The target was the ribosomal processing cysteine protease Prp from Erysipelotrichaceae: MIYVYLNQKDRQIGSVKITGHADSTTETLDLVCAEVSAVSVGILNAIDTLCEGSCLIQMESGFVSIEVQSNSDTLQIILKTLVIQLETIINTNKKYIKMIRREV

The starting design was an 85-residue minibinder: NALTLQEIIYIIVIIPHSNAIKILLRRRKRAKKKIKKAEEEGASEKEIKKLKKKLKSIESQLRDNIKERAKYIEKLKKSLEAQAN

In silico complex, binder last:
């Protein structure tokens, strides 16, 4: 099971954490993991390129973490794009991936 | 010849790890430069230790992605060898 942990305050994203997208026992879950990994790494590259130093970033097997340190409108657009892409994957893969939202 | 679905999945998993490695190599290079600059400018031991901790984290993440990528490359090689027989 893949979990997306989203922390928000006043519609601003404070952190995104993604777990459980490592190797699996089924081809369908393997495909969902690959989709999540591709989207996540692409967005992390965008943050590192367009908003260098704005986030604490971790990229490990089955674990991605983005924690906002220096917020900006550009960073929020990038993070909201990530959330929209993850929701797109969730919409057709509800058995394999869930989003957990927390207002802080 | 055509790839099996499982071989396509291995390739699709390999690609994000390759991209993560590229990003982490870039971050490692920048982290090393920051440490060198801080040492030349006489930064405190506490500041340098904090920067070195960040470098160690980047290197750990790099090792993890390299290991995971290698695992899927080996799975792909074995699958391709089985088809050739």
């Amino acid at each position: 099971m893949i979990y997306v942990y989203l922390n928000q305050k006043d519609r601003q994203i404070g952190s995104v954490k993604i777990t459980g997208h490592a190797d699996s026992t089924t081809e369908t879950l393997d495909l969902v993991c690959a989709e999540v990994s591709a989207v996540s790494v692409g967005i992390l590259n965008a943050i590192d390129t367009l908003c260098e130093g704005s986030c604490l970033i971790q990229m490990e097997s089955g674990f991605v973490s983005i924690e906002v340190q220096s917020n900006s409108d550009t960073l929020q657009i990038i993070l909201k794009t990530l959330v929209i892409q993850l929701e797109t994957i969730i919409n057709t893969n509800k058995k394999y991936i869930k989003m957990i939202r927390r207002e802080v | 010849n055509a790839l099996t679905l499982q071989e396509i999945i291995y390739i699709i998993v390999i690609i994000p790890h390759s991209n993560a490695i590229k990003i982490l190599l870039r971050r490692r290079k920048r982290a090393k430069k920051k440490i060198k600059k801080a040492e030349e400018e006489g930064a405190s031991e506490k500041e340098i230790k904090k920067l070195k901790k960040k470098l160690k984290s980047i290197e750990s993440q790099l090792r993890d992605n390299i290991k995971e990528r290698a695992k899927y490359i080996e799975k792909l090689k074995k699958s391709l060898e089985a088809q050739a027989n």

The site combined a helical surface of the target, running from Glu27 to Thr49, with a strand spanning Leu56 to Ser61. The binder's first helix lay across the target's nonpolar Leu31, Ala34, Val41 and Met59, and presented arginines to its acidic Asp48 and Glu52. The second helix followed the strand and hydrogen bonded to its backbone. All structures and outcomes were computed rather than measured, with effects on binding inferred from the modelled interfaces.

The first candidate, with lysine in place of the binder's Arg27, came out far behind in the prediction. From the first helix, the arginine had rested against the target's Asp48 and formed a salt bridge with it. The lysine version could not be placed reliably on the target, so there were no new contacts to interpret. Keeping the positive charge was evidently not enough, and the starting sequence remained the working design.

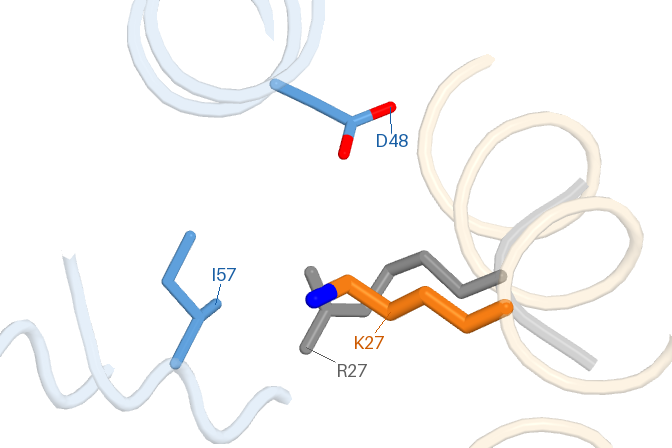
Lysine in place of Arg27, with the old side chain in gray, the new one in orange and the target's Asp48 and Ile57 in blue. Dashes in these pictures mark polar contacts in a single prediction; the description keeps to bonds found in a majority of the models.

Methionine in place of Gln6 left the prediction about level. Near the start of the first helix, glutamine had only grazed the target's Glu27 and Asp30, whereas methionine settled against Glu27. The closer contact brought no clear advantage, and the change was not kept.

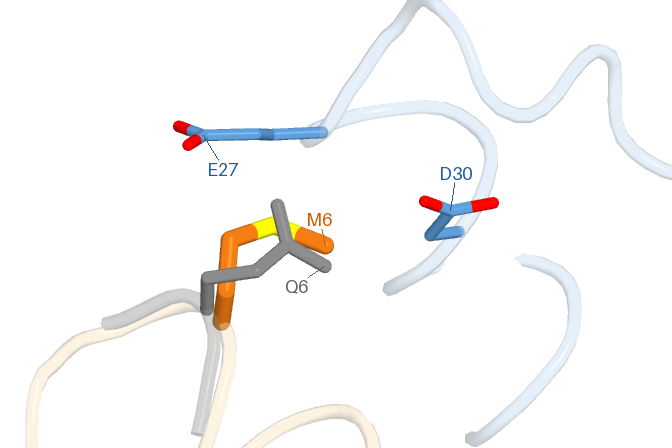
Methionine in place of Gln6, beside the target's Glu27 and Asp30.

With asparagine in place of Pro16 and arginine in place of Lys54, the next candidate came out far ahead. Asn16 preserved proline's packing against the target's Ser37 and Ala38 and added a hydrogen bond to the backbone of Ala34. On the second helix, Arg54 reached the target's Leu56, where lysine had found no steady partner. The binder's Ile23 also gained the target's Leu44, and Arg27 gained Ile57 and a hydrogen bond to the Cys55 backbone. In exchange, the binder lost contacts from Ile9 to Glu27 and from Ala20 to Val41, along with the salt bridge from Arg26 to Asp48.

Proline lacks a backbone amide hydrogen and tends to strain a helix, so its removal may have helped alongside the new contacts. Neither change was tested alone, however, so the credit could not be divided. Both entered the working design.

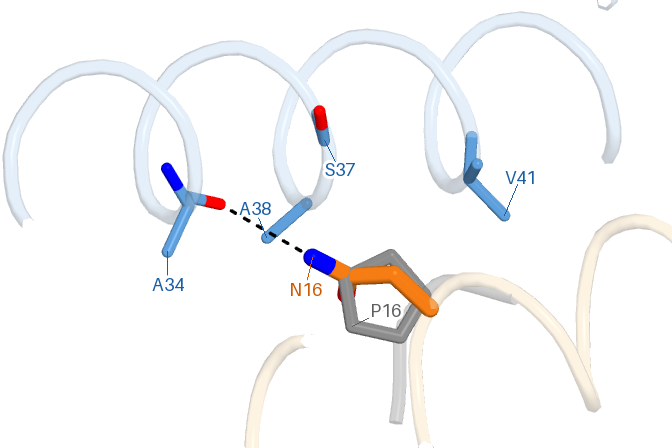
Asparagine in place of Pro16, with the target's Ala34, Ser37, Ala38 and Val41.

Glutamate in place of Ile73 made little difference to the prediction. Neither side chain at this second-helix position held a lasting contact with the target, which probably explained why the new charge was tolerated. Isoleucine stayed.

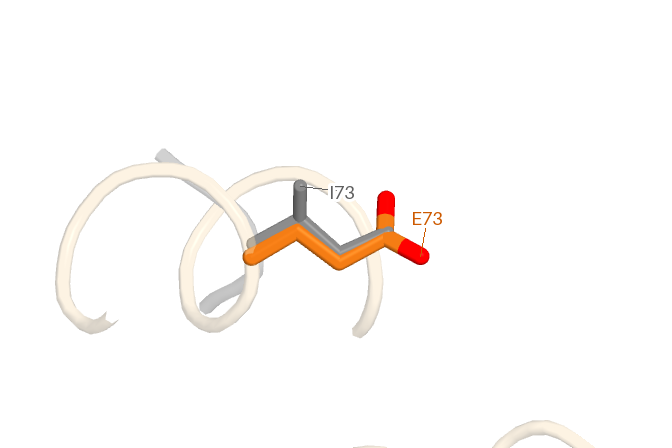
Glutamate in place of Ile73, with no target residue near enough to be drawn.

Tried on the updated working design, methionine in place of Gln6 came out about even. Here glutamine had formed a hydrogen bond to the target's Asp30, which methionine traded for packing against Glu27. The two interactions seemed to be of similar worth, and glutamine was retained.

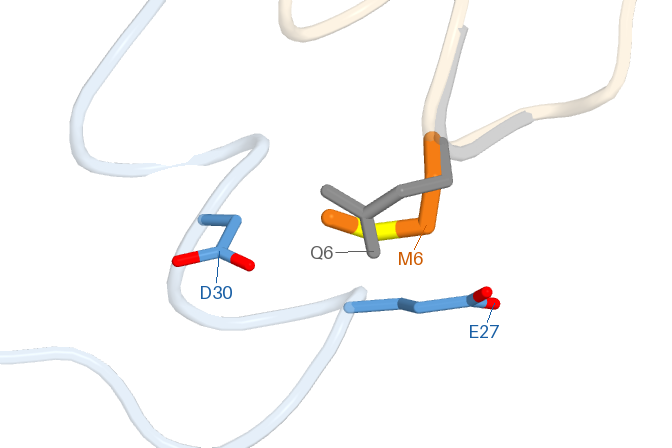
Methionine in place of Gln6, near the target's Glu27 and Asp30.

A candidate combining methionine in place of Gln6 with arginine in place of Lys77 roughly tied with the working design. Position 6 made the same trade, and neither residue at position 77 engaged the target steadily. The binder's Asn19 gained contact with the target's Val41 to no evident benefit, and both changes were set aside.

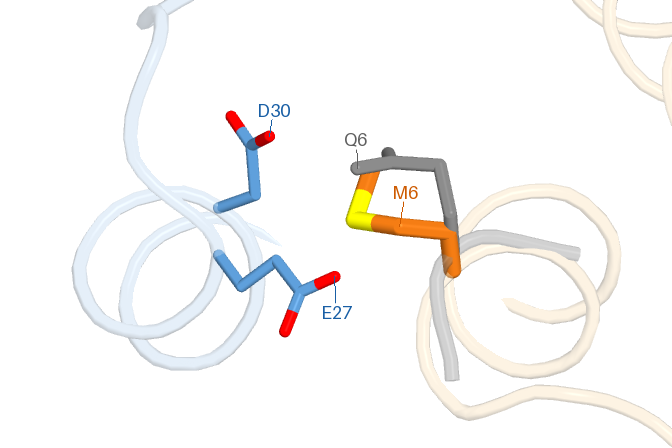
Methionine in place of Gln6, shown with Glu27 and Asp30 of the target.

The prediction also held steady for methionine in place of Gln6 together with glycine in place of Asn19. Methionine again lay against the target's Glu27 at the cost of the bond to Asp30. Glycine, like asparagine before it, merely brushed the target's Val41, suggesting that the side chain at position 19 contributed little. Neither change was adopted.

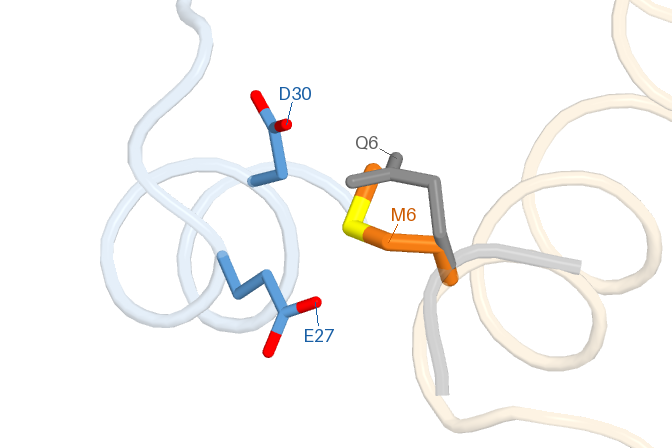
The target's Glu27 and Asp30 alongside methionine in place of Gln6.

Asparagine in place of Val13 came out neither ahead nor behind. Although it sat on the first helix among interface residues, this position had no stable target contact with either the nonpolar or the polar side chain. The working design kept valine.

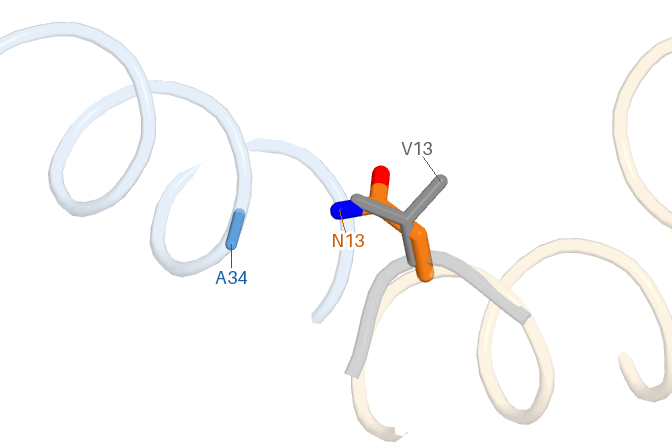
Asparagine in place of Val13, near the target's Ala34.

Valine in place of Ile23, paired with tryptophan in place of Asp64, came out behind. Isoleucine had spanned the target's Val41, Leu44, Asn45 and Met59, while the shorter valine met only Asn45 and Asp48. Tryptophan spread over the target's Met59, Glu60 and Ser61 but gave up aspartate's hydrogen bond to the Ser61 backbone. Elsewhere in the binder, Arg26 recovered its salt bridge and Gln61 bonded to the target's Ile57 backbone, while Glu68 lost touch with Ser61. Reduced nonpolar packing at position 23, the missing bond at position 64, or both could have outweighed the gains. The pair was dropped.

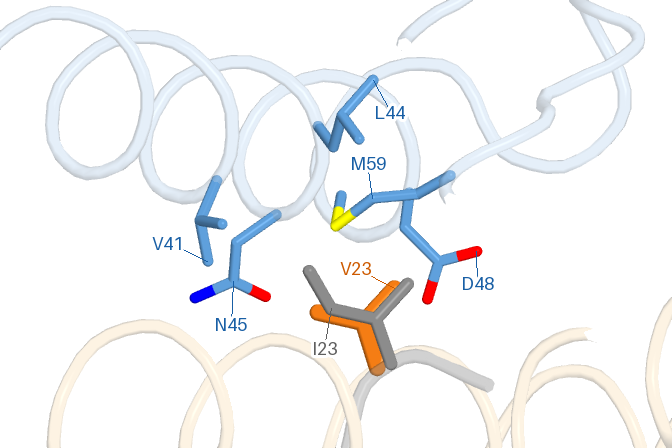
Valine in place of Ile23, among the target's Val41, Leu44, Asn45, Asp48 and Met59.

Glutamine in place of Arg27 put its candidate far ahead in the prediction. Arginine had touched the target's Asp48 and Ile57, with a salt bridge to the former and a hydrogen bond to the Cys55 backbone. Glutamine kept only the Ile57 contact, but other binder residues gained: Ile23 reached Asp48, Arg26 formed a salt bridge with it, and Arg54 hydrogen bonded to the Ile57 backbone.

A shorter, neutral side chain may have eased the crowding of positive charge beside the binder's Arg26 and Arg30, something lysine would not have done. The result showed why a change had to be judged across the whole interface, even when the residue itself lost contacts. Gln27 joined the working design.

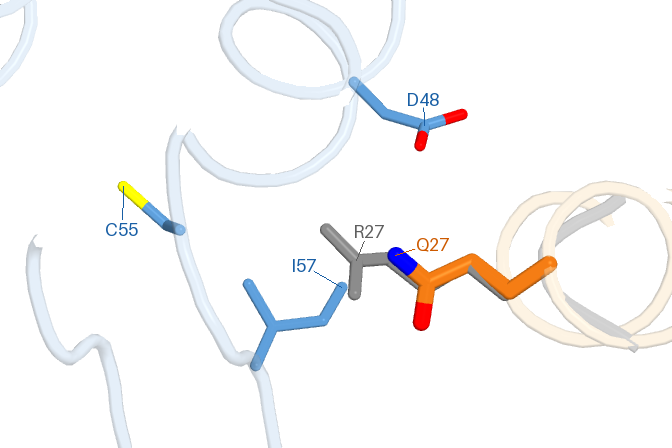
Glutamine in place of Arg27, with the target's Asp48, Cys55 and Ile57.

Against this new working design, methionine in place of Gln6 was essentially a draw. Glutamine's faint contacts with the target's Glu27 and Asp30 gave way to firmer packing on Glu27. An acidic partner probably offered a nonpolar side chain little reward, and the change was left out.

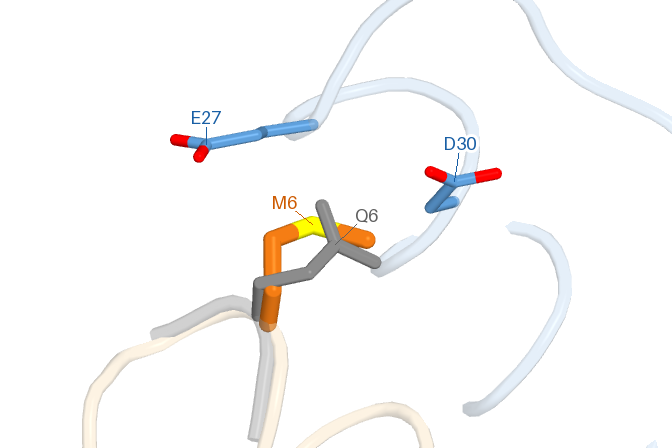
Methionine in place of Gln6, next to the target's Glu27 and Asp30.

Methionine in place of Gln6 plus glutamate in place of Lys78 likewise came out level. Methionine leaned on the target's Glu27, and position 78 had no steady partner with either charge. A hydrogen bond appeared between the binder's Gln27 and the target's Asp48, but the working design stood.

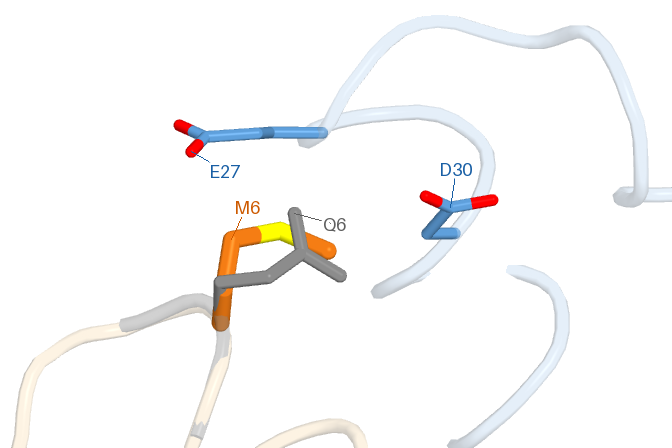
Glu27 and Asp30 of the target, with methionine in place of Gln6.

With tyrosine in place of Leu24, the candidate fell far behind. Leucine had nestled against the target's Met59, whereas tyrosine met Leu44 instead. The binder's Ala20 and Ile23 also lost Met59, its Gln27 shifted from Ile57 to Asp48, and its Asp64 came close to the like charge of the target's Glu60. The bulky ring apparently disrupted a snug nonpolar cluster, so leucine stayed.

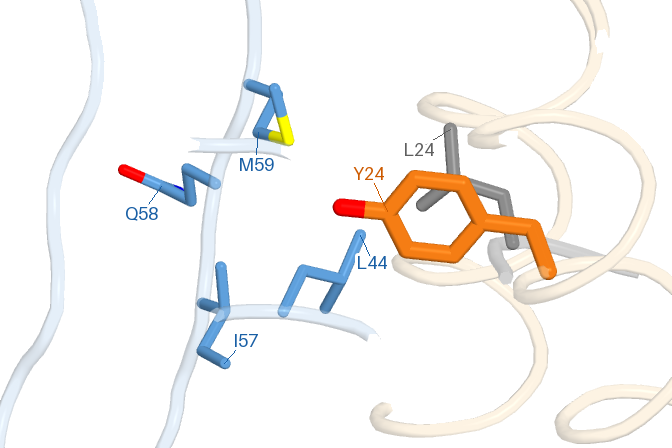
Tyrosine in place of Leu24, with the target's Leu44, Ile57, Gln58 and Met59.

Phenylalanine in place of Asn16 also came out far behind in the prediction. The ring touched the target's Ser37, Val41 and Val64, and the binder's Asn19 gained Val41, but the hydrogen bond to the Ala34 backbone and the packing on Ala38 disappeared. This spot seemed better suited to a compact polar group than to a large ring unable to make that bond. Asparagine was retained.

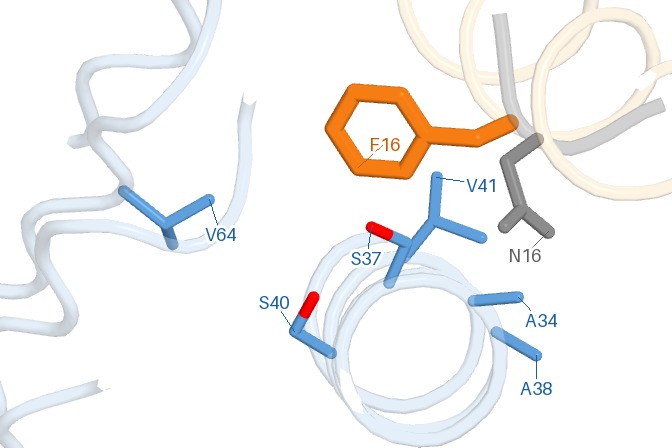
Phenylalanine in place of Asn16, among the target's Ala34, Ser37, Ala38, Ser40, Val41 and Val64.

A candidate carrying threonine in place of Ile23 and glutamine in place of Glu68 ended up behind. Threonine held on to the target's Asp48 and Met59 but lost Leu44 and Asn45, while glutamine touched Ser61 as glutamate had. New contacts from the binder's Ala20 to Val41 and from Gln27 to Asp48 did not compensate. The smaller, more polar residue at position 23 was the likelier cause, though it was not tested alone. Neither change went forward.

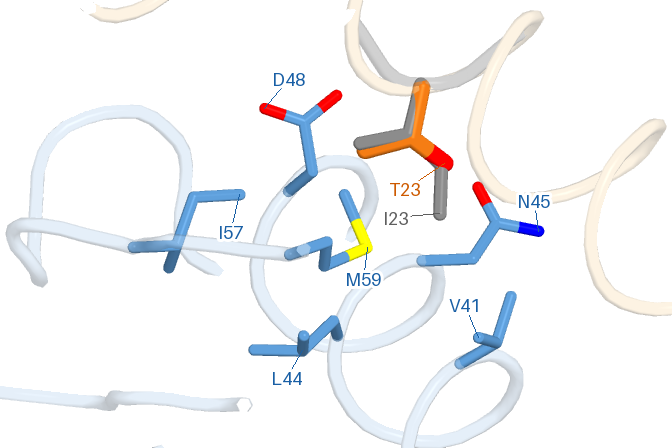
Threonine in place of Ile23, with the target's Val41, Leu44, Asn45, Asp48, Ile57 and Met59.

Lysine in place of Ile9 left its candidate far behind. Isoleucine had fitted against the target's Asp30 and Leu31, but lysine only skimmed Glu27 and Leu31 and formed no salt bridge despite the nearby acids. Lost nonpolar packing probably mattered more than the hydrogen bond gained between the binder's Gln27 and the target's Asp48. The change was discarded.

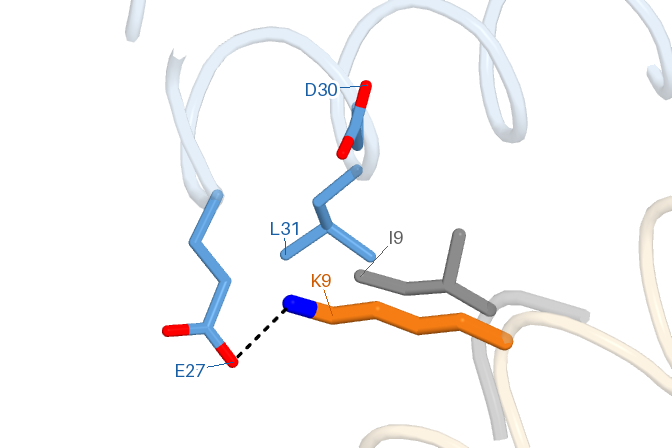
Lysine in place of Ile9, beside the target's Glu27, Asp30 and Leu31.

Tyrosine in place of His17 scarcely moved the prediction. Histidine had lacked a steady contact and tyrosine only just reached the target's Ser61, suggesting a position at the margin of the interface. The binder's Gln6 regained its hydrogen bond to the target's Asp30, but the change was not kept.

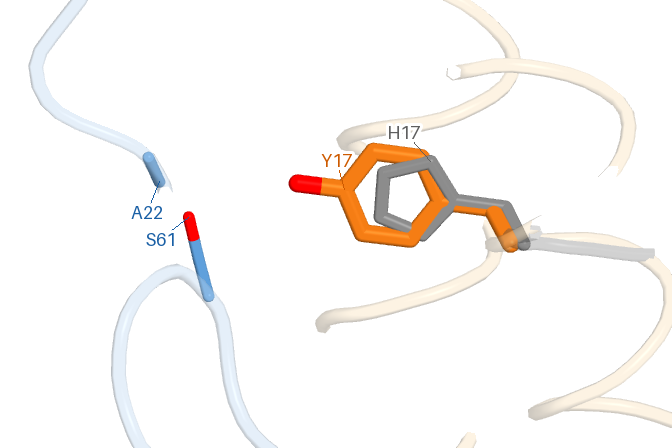
Tyrosine in place of His17, near the target's Ala22 and Ser61.

The best design overall carried Asn16, Gln27 and Arg54, and came out far ahead of the start with a confidently predicted interface: NALTLQEIIYIIVIINHSNAIKILLRQRKRAKKKIKKAEEEGASEKEIKKLKKRLKSIESQLRDNIKERAKYIEKLKKSLEAQAN

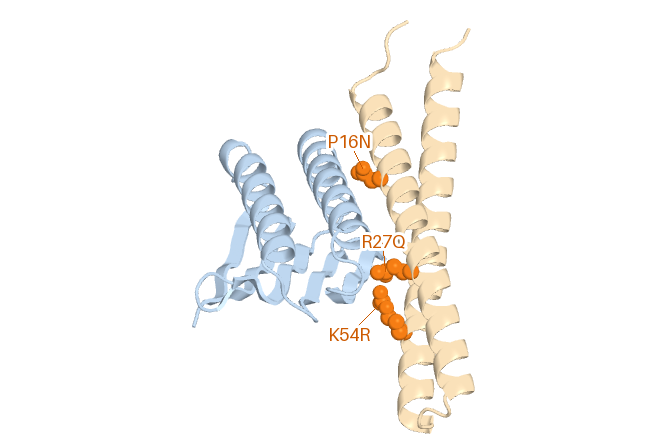
The whole final complex, with the target in pale blue, the binder in pale orange and the side chains that differ from the start as orange spheres.

Against this target, the predictions favored a first helix with well-fitted aliphatic side chains: Ile9 on the target's Asp30 and Leu31, Ile12 on Ala34, and Ala20, Ile23 and Leu24 around Met59. Between these patches, they favored a compact hydrogen bond donor at binder position 16, directed at the Ala34 backbone. The target's acidic Asp48 and Glu52 were best met by the binder's Arg26 and Arg30, with a neutral glutamine at position 27. On the second helix, the polar side chains of Arg54, Gln61, Asp64 and Asn65 bonded to the target strand's backbone at Ile57, Met59 and Ser61.

The changes to avoid, according to the predictions, were lysine at binder position 9 or 27 and a large aromatic ring at 16 or 24. Shrinking Ile23 also looked unfavorable, although that evidence came only from paired changes. Those tried at positions 6, 13, 17, 19, 73, 77 and 78 left predicted binding much as it was.